Nanobody variants against a glutathione-dependent peroxiredoxin

The starting design is a 123-residue nanobody (VHH) that has no reliably predicted position on its target, a glutathione-dependent peroxiredoxin from Paracoccaceae. All structures and binding effects described here are inferred by computation, not measured.

Target sequence: MSIKPGDRLPEATLTRLSANGPDPVKLSDLTTGRKVVIFGLPGPFTGTCSTSHLPSFMRTAQAFKDKGVDEIICIAVNDAWVMDAWDKATGAGAAGVTLLADHASELTKALGQELTVPAIGFFSRSKRFALVAEDGVITHLQEEVAPGACDLTTGETLLSAL

Starting design: EVQLLESGGGEVQPGGSLRLSCAASGFSVRTSILSWYRQAPGKQREWVSTIDRGGKLMYAESVKGRFTISRDNAKNTLYLQMSSLRAEDTAVYYCAKLEFRNPRDPDDFHLYWGQGTLVTVKP

In silico complex, binder last:
């Protein structure tokens, strides 16, 4: 089911690596009573994700905070160990972008953002998208139109739509 | 310019068969990674089948044994032969070409899509 502005965010549990291993993170705990950005991408450590999409939100993090965004969340379909390693490699957390693993593609599928490209080993990965939600209700959703693009879903483009 | 044009959709009774075609231009089907996807009303687009450059065939579990992907290099056309059709196979079917801008970085890929062809399996 495709999601759109006006819809409520689905319930989902993500994971984050902690000192005690992978910890569950309920999406509703992050979104209730808060204004959040959620963006998704096909994979940590891949080219466009690492050189364009994630950095665009790292660059714009303070500007989002200035507009009342409480948290900027990146999801990718991978495990918590890979997301932690990617955080360390990119400095995303230090720049104000929270990386969370959607390891079973639960949120990705519920948002209608599933990408399966078996020839490259992508099963139930995330398309490139970006959204804003207020108290769990989606107010903005950006999806790429042109093949291979990283344009409509960048931090700068989403910020300009607010 | 990469172009993909699907045809062969239509209405069919349960248990019936259809063959979808995807006429390609701007590239060779022989050396391409080509797929079929489908999208039922109100649902997400889902992967159906892929043929890779080496001719390896891959199928989603829901269609395995009923659908066959193939290509005709002389006609530069991709096919999907569908048999034993069920109501849940009703969807718009899309032909897709996977292209890499950097083969060592899968994030620098994109899918070229056709316009789709509607398959309706009557109740």
């Amino acid at each position: 089911m495709s999601i759109k502005p006006g819809d409520r965010l689905p319930e989902a549990t993500l994971t984050r690596l902690s000192a005690n291993g992978p910890d569950p993170v309920k999406l509703s705990d992050l979104t209730t009573g808060r204004k959040v950005v959620i963006f998704g991408l096909p994979g940590p450590f891949t080219g466009t994700c690492s050189t364009s999409h994630l950095p665009s939100f790292m660059r714009t993090a303070q500007a989002f905070k200035d507009k009342g965004v409480d948290e900027i969340i990146c999801i990718a379909v991978n495990d918590a160990w890979v997301m932690d390693a990617w955080d360390k490699a990119t400095g995303a957390g230090a720049a104000g972008v929270t990386l969370l693993a959607d390891h079973a593609s639960e949120l990705t599928k519920a948002l209608g953002q599933e990408l399966t490209v078996p020839a490259i080993g992508f099963f139930s990965r995330s398309k490139r998208f970006a959204l804003v939600a207020e108290d769990g209700v989606i107010t903005h959703l950006q999806e790429e139109v042109a093949p291979g693009a990283c344009d409509l879903t960048t931090g700068e483009t989403l910020l300009s739509a607010l | 310019e990469v172009q993909l044009l699907e045809s062969g959709g239509g209405e069919v009774q349960p248990g019936g068969s259809l063959r979808l075609s995807c006429a390609a231009s701007g590239f060779s089907v022989r050396t391409s990674i080509l797929s079929w996807y489908r999208q039922a009303p109100g649902k997400q687009r889902e992967w159906v089948s892929t043929i890779d450059r080496g001719g390896k065939l891959m199928y989603a579990e829901s269609v395995k044994g009923r659908f066959t992907i193939s290509r005709d290099n002389a006609k530069n056309t991709l096919y999907l032969q569908m048999s034993s059709l069920r109501a849940e196979d009703t969807a718009v079917y899309y032909c897709a070409k996977l292209e890499f801008r950097n083969p060592r970085d899968p994030d620098d890929f994109h899918l070229y899509w056709g316009q789709g062809t509607l398959v309706t399996v009557k109740p």

Residues are numbered sequentially along each chain, not by an antibody scheme. Every mutation is in the binder, and each mutant is made from and compared with the running best, initially the starting design.

L98Y/D107N is predicted to bind worse than the start. Within CDR3, it puts a large aromatic in place of leucine and removes a negative charge. Neither design docks convincingly, so contacts offer no explanation, and the two mutations cannot be judged separately.

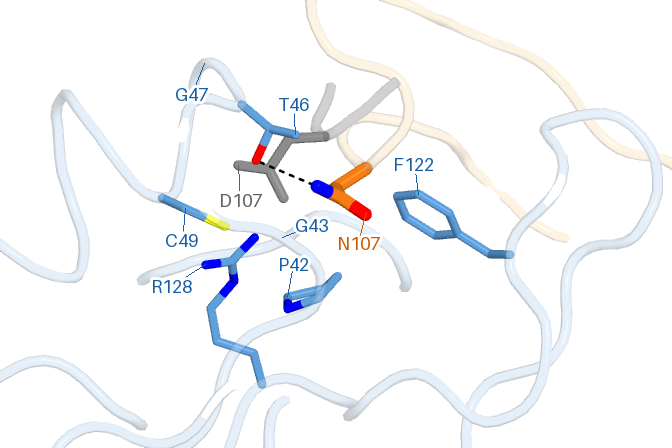
D107N near target Thr46, Gly47, Cys49 and Arg128, with the old side chain gray, the new one orange and target residues blue. Only one of the repeated predictions is pictured each time, with dashes for its possible hydrogen bonds; a bond that most other predictions lack is treated as absent in the text.

F109W/L111W underperforms in silico. Both CDR3 side chains become bulky tryptophans, but the extra aromatic surface leaves the binder's placement uncertain.

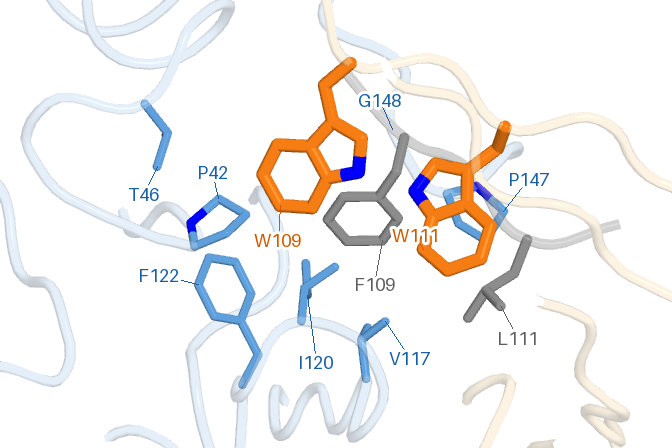
F109W/L111W with target Pro42, Val117, Ile120, Phe122 and Pro147.

R101F/L111F is expected to be a weaker binder. Phenylalanines replace a charged and an aliphatic residue, making CDR3 more hydrophobic, again with no dependable pose to interpret.

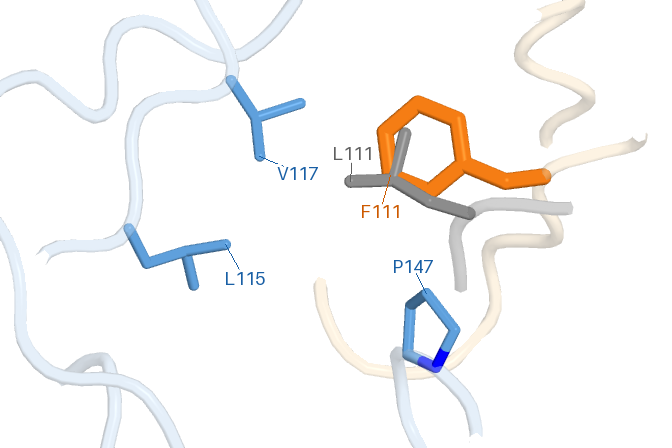
L111F with target Leu115, Val117 and Pro147.

In CDR1, I33W is predicted to impair binding. An indole needs much more room than isoleucine, though without a settled pose no clash can be identified.

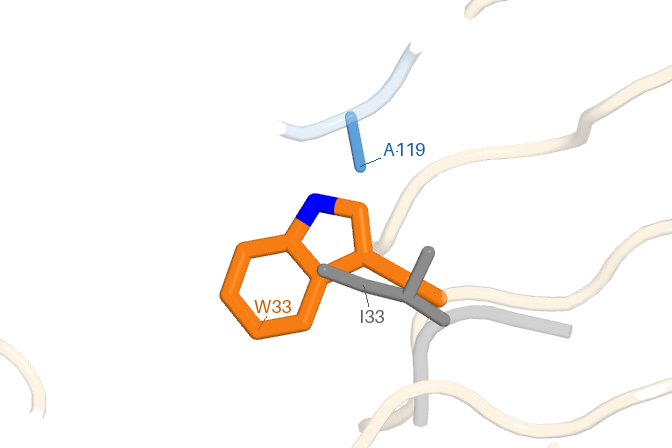
I33W beside target Ala119.

D108T leaves predicted binding about the same. Trading this CDR3 carboxylate for a small, neutral side chain does not resolve how the binder sits.

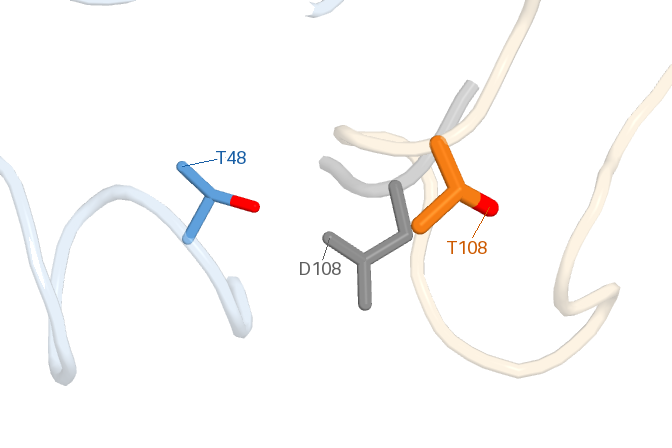
D108T beside target Thr48.

D108N also comes out level in silico, and its pose is equally unclear. With both neutral replacements tolerated, this charge seems to matter little in the starting design, which remains the running best.

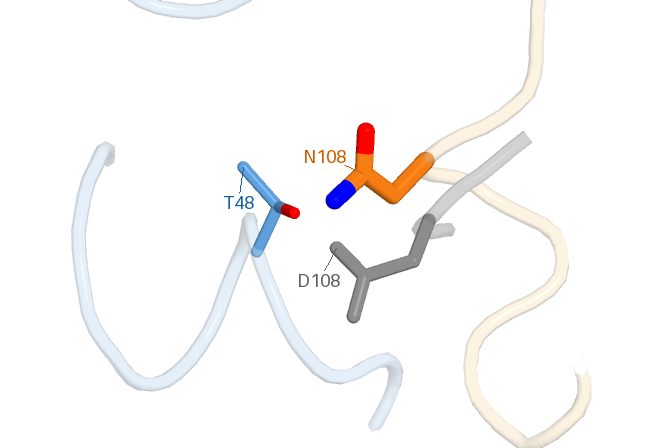
D108N beside target Thr48.

H110S is predicted to bind far better. With histidine at this CDR3 position the complex is ill-defined, whereas Ser110 rests against target Pro147 and hydrogen-bonds to the backbone of Gly148. A small hydroxyl side chain plausibly lets the loop approach a surface where an imidazole ring does not fit. H110S is carried forward.

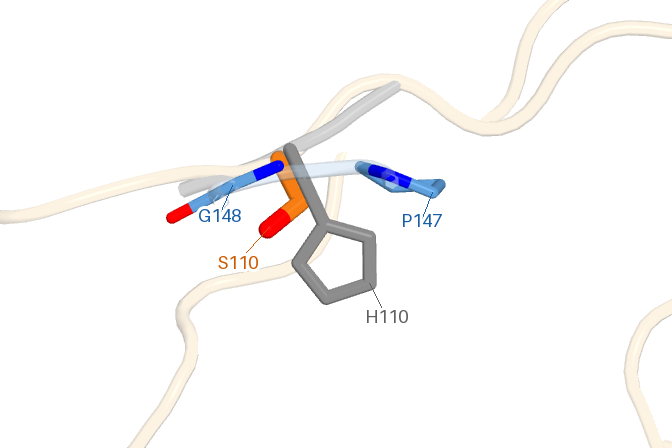
H110S with target Pro147 and Gly148.

Against this new running best, I33L underperforms by a wide margin in silico. Binder Ile33 touches target Ala119, but with leucine the complex can no longer be placed with confidence. The two side chains are isomers, so the cause is probably their shape.

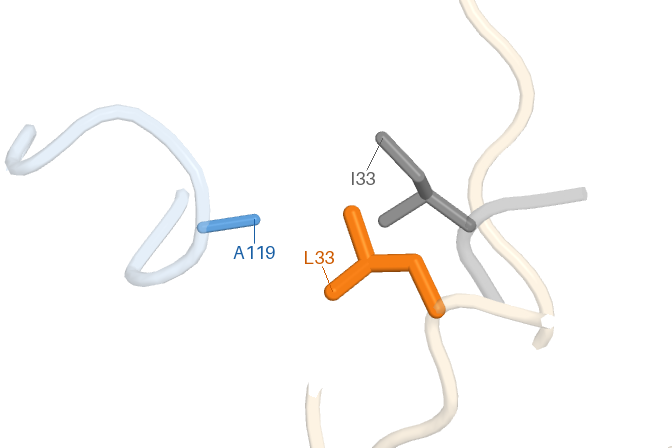
I33L beside target Ala119.

F109L is expected to be a much weaker binder. Phe109 of CDR3 lies among target Pro42, Leu115, Ile120 and Phe122, and the leucine mutant loses the defined pose. This hydrophobic patch appears to need the breadth of a ring to fill it.

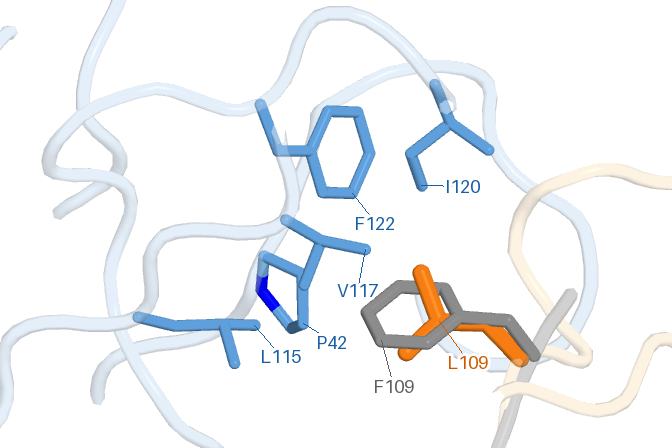
F109L with target Pro42, Leu115, Val117, Ile120 and Phe122.

M58Y is predicted to impair binding severely. In CDR2, Met58 lies against target Pro118 and Ala119, while tyrosine yields no trustworthy pose. Flexible methionine may adapt to this target loop in a way that a rigid ring cannot.

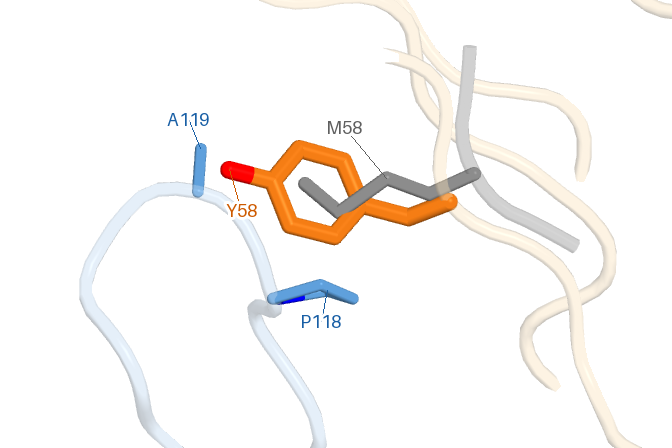
M58Y with target Pro118 and Ala119.

S28T/D105S is predicted to bind worse. CDR1 position 28 makes no consistent target contact as either residue. In CDR3, Ser105 retains the hydrogen bond from Asp105 to the target Gly47 backbone but loses the packing there. Binder Pro106 gains contact with target Phe122, and binder Asp107 with Pro42 and Cys49. Meanwhile binder Met58 and Arg101 stop packing against target Ala119 and Gly148, respectively, and binder Asp108 loses its hydrogen bond to target Thr48.

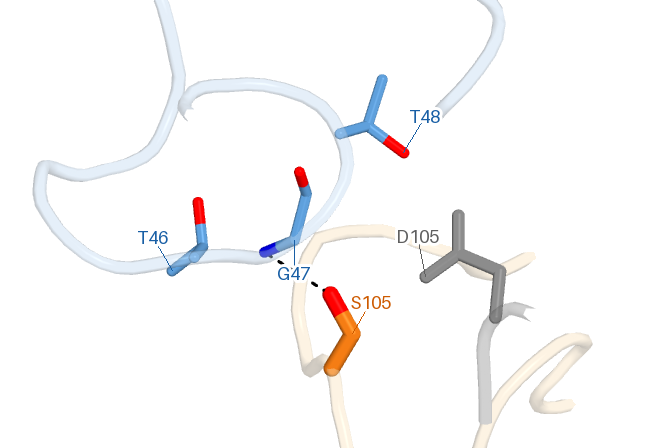
D105S with target Thr46, Gly47 and Thr48, the old binder overlaid on the new pose.

Y112I is expected to be a weaker binder. Tyr112 of CDR3 leans on target Pro147, whereas isoleucine finds no lasting partner. Binder Ser110 also loses its packing against that proline, and binder Met58 and Arg101 lose theirs against target Ala119 and Gly148. Aromatic rings pair well with proline, and this one may help seat the end of the loop.

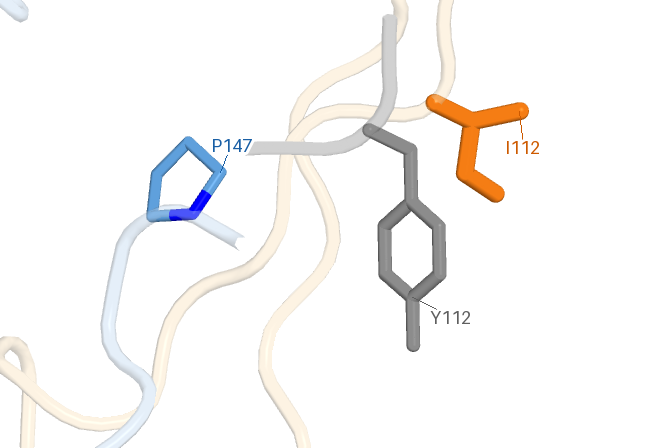
Y112I beside target Pro147.

D105S alone underperforms in silico, so S28T is not needed to produce a loss. Ser105 hydrogen-bonds to the backbones of target Gly47 and Thr48, and binder Asp107 gains packing against target Pro42, Cys49 and Phe122. Yet the packing against Gly47 disappears, along with the same binder Met58, Arg101 and Asp108 contacts as in the double mutant. Aspartate may hold the loop in a position that better suits the whole interface.

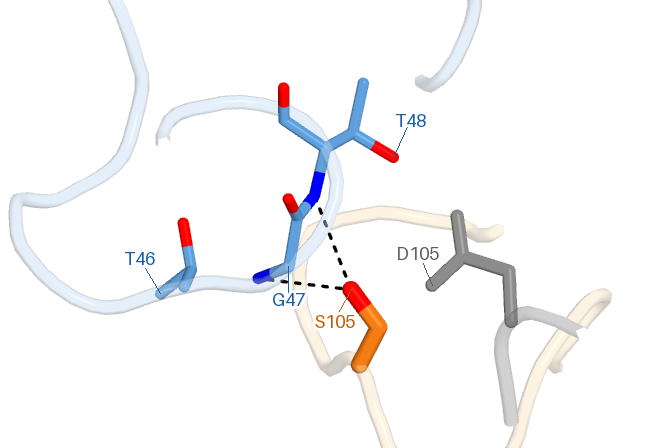
D105S alone with target Thr46, Gly47 and Thr48, the old binder overlaid on the new pose.

I33N/F100I is predicted to improve binding. Each position keeps its partner: Asn33 touches target Ala119, and Ile100 in CDR3 touches target Ile120. Elsewhere, binder Trp47, Thr50 and Pro106 gain contacts with target Phe123, Pro118 and Thr46, respectively. Binder Met58 leaves target Ala119, and binder Arg101 gives up its hydrogen bond and packing with target Gly148. The smaller side chains may let the binder settle differently, though neither mutation can be credited alone. Both are carried forward.

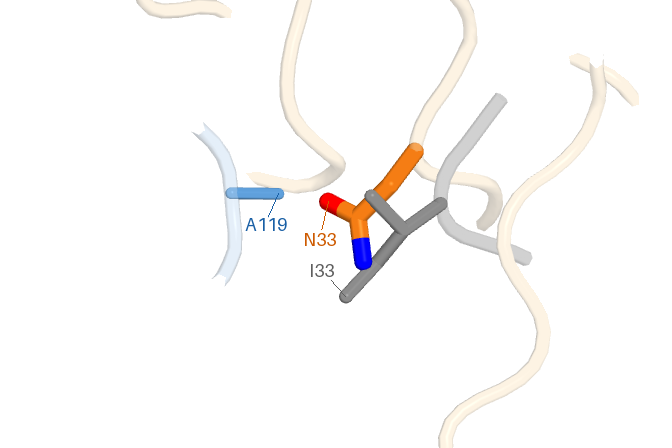
I33N beside target Ala119.

G54N makes essentially no difference to predicted binding. Neither glycine nor asparagine at this CDR2 position engages the target consistently, which fits the neutral result. The running best keeps Gly54.

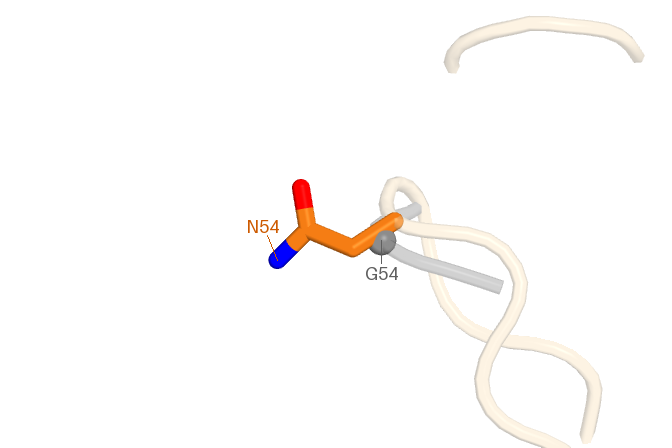
G54N, with no target residue close enough to draw.

L98F/R101Q is predicted to bind far worse. Binder Leu98 touches target Val117, and phenylalanine extends that contact to Ala119 and Ile120. Binder Arg101 only grazes target Gly148, and glutamine makes no regular contact. Binder Asp107 also loses its packing against target Thr46. The larger ring may displace CDR3, or the arginine's charge may matter, but the pair does not separate these possibilities.

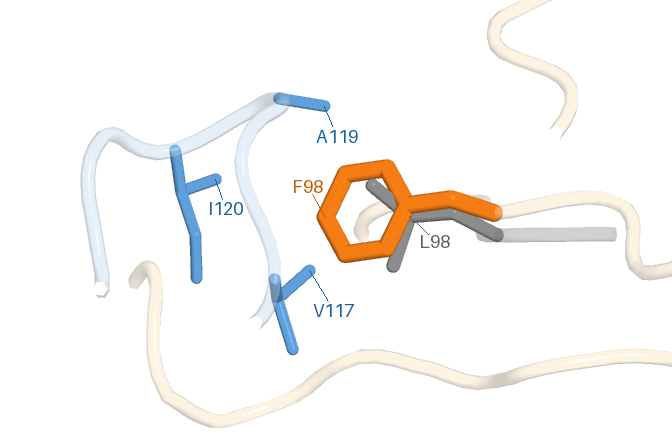
L98F with target Val117, Ala119 and Ile120.

P106Q outperforms the running best in silico. Glutamine preserves this CDR3 proline's packing against target Thr46 and Phe122 and adds a hydrogen bond to the backbone of target Ile120. Next door, binder Asp107 gains a hydrogen bond to the target Gly47 backbone. The amide's reach and a less constrained loop could both contribute. P106Q is carried forward.

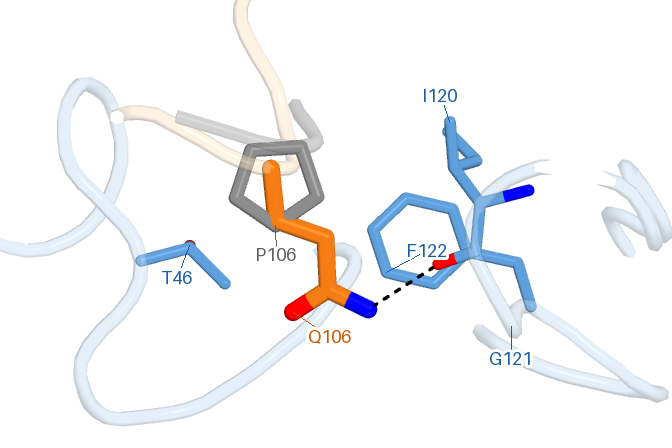
P106Q with target Thr46, Ile120, Gly121 and Phe122.

D107E is predicted to impair binding. Binder Asp107 hydrogen-bonds to target Thr46 and Thr48 and to the backbones of Gly47, Thr48 and Cys49, and forms a salt bridge with target Arg128. Glutamate keeps the salt bridge but loses the bonds to the Thr48 side chain and Gly47 backbone, as well as packing against target Phe122. With the charge unchanged, the extra methylene probably makes the side chain too long for this site.

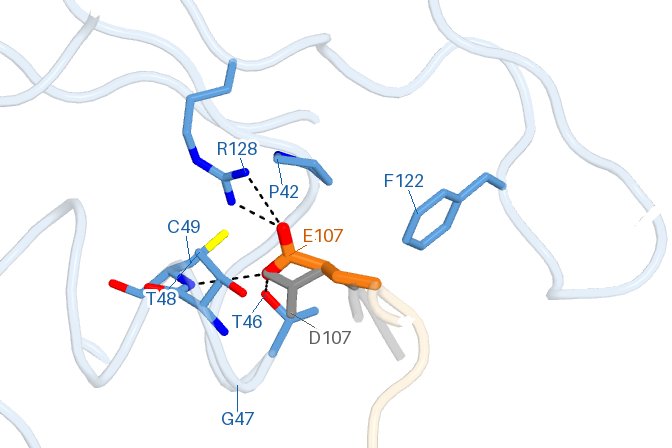
D107E with target Thr46, Gly47, Thr48, Cys49, Phe122 and Arg128.

The best design overall is I33N/F100I/P106Q/H110S. It is predicted to bind far better than the start and has a confidently modelled interface.

Final design: EVQLLESGGGEVQPGGSLRLSCAASGFSVRTSNLSWYRQAPGKQREWVSTIDRGGKLMYAESVKGRFTISRDNAKNTLYLQMSSLRAEDTAVYYCAKLEIRNPRDQDDFSLYWGQGTLVTVKP

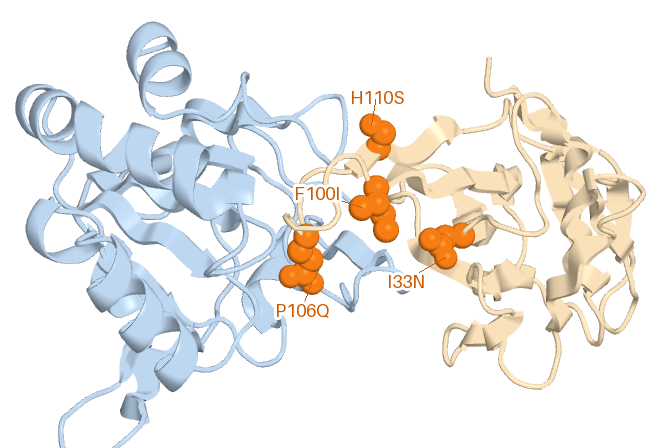
The final complex, with the target pale blue, the binder pale orange and the side chains changed from the start as orange spheres.

Against this target, the predictions favor a CDR3 that serves a polar site and an adjoining hydrophobic patch. At the polar site, around target Thr46 to Cys49 and Arg128, they prefer aspartate to glutamate at binder position 107 and to serine at 105. Between these, glutamine at 106 both packs and reaches the target backbone. The patch around target Val117, Ile120 and Phe122 is best served by binder Phe109, supported by aliphatic Leu98 and Ile100.

Around that core, binder Trp47, Thr50 and Met58 meet target Pro118, and binder Asn33 meets target Ala119. Framework Tyr37 hydrogen-bonds to the target Thr116 backbone, and framework Gln44 touches target Gly112. The predictions also favor a small serine at binder position 110 and tyrosine at 112, although neither is among the final model's main contacts.

They disfavor histidine at binder position 110, leucine at 33 or 109, isoleucine at 112, and large rings at 33 or 58. Larger aromatics at 98, 109 and 111 also fare poorly, though only paired mutations test them. Overall, the predictions reward side chains of matching length and shape more than added bulk.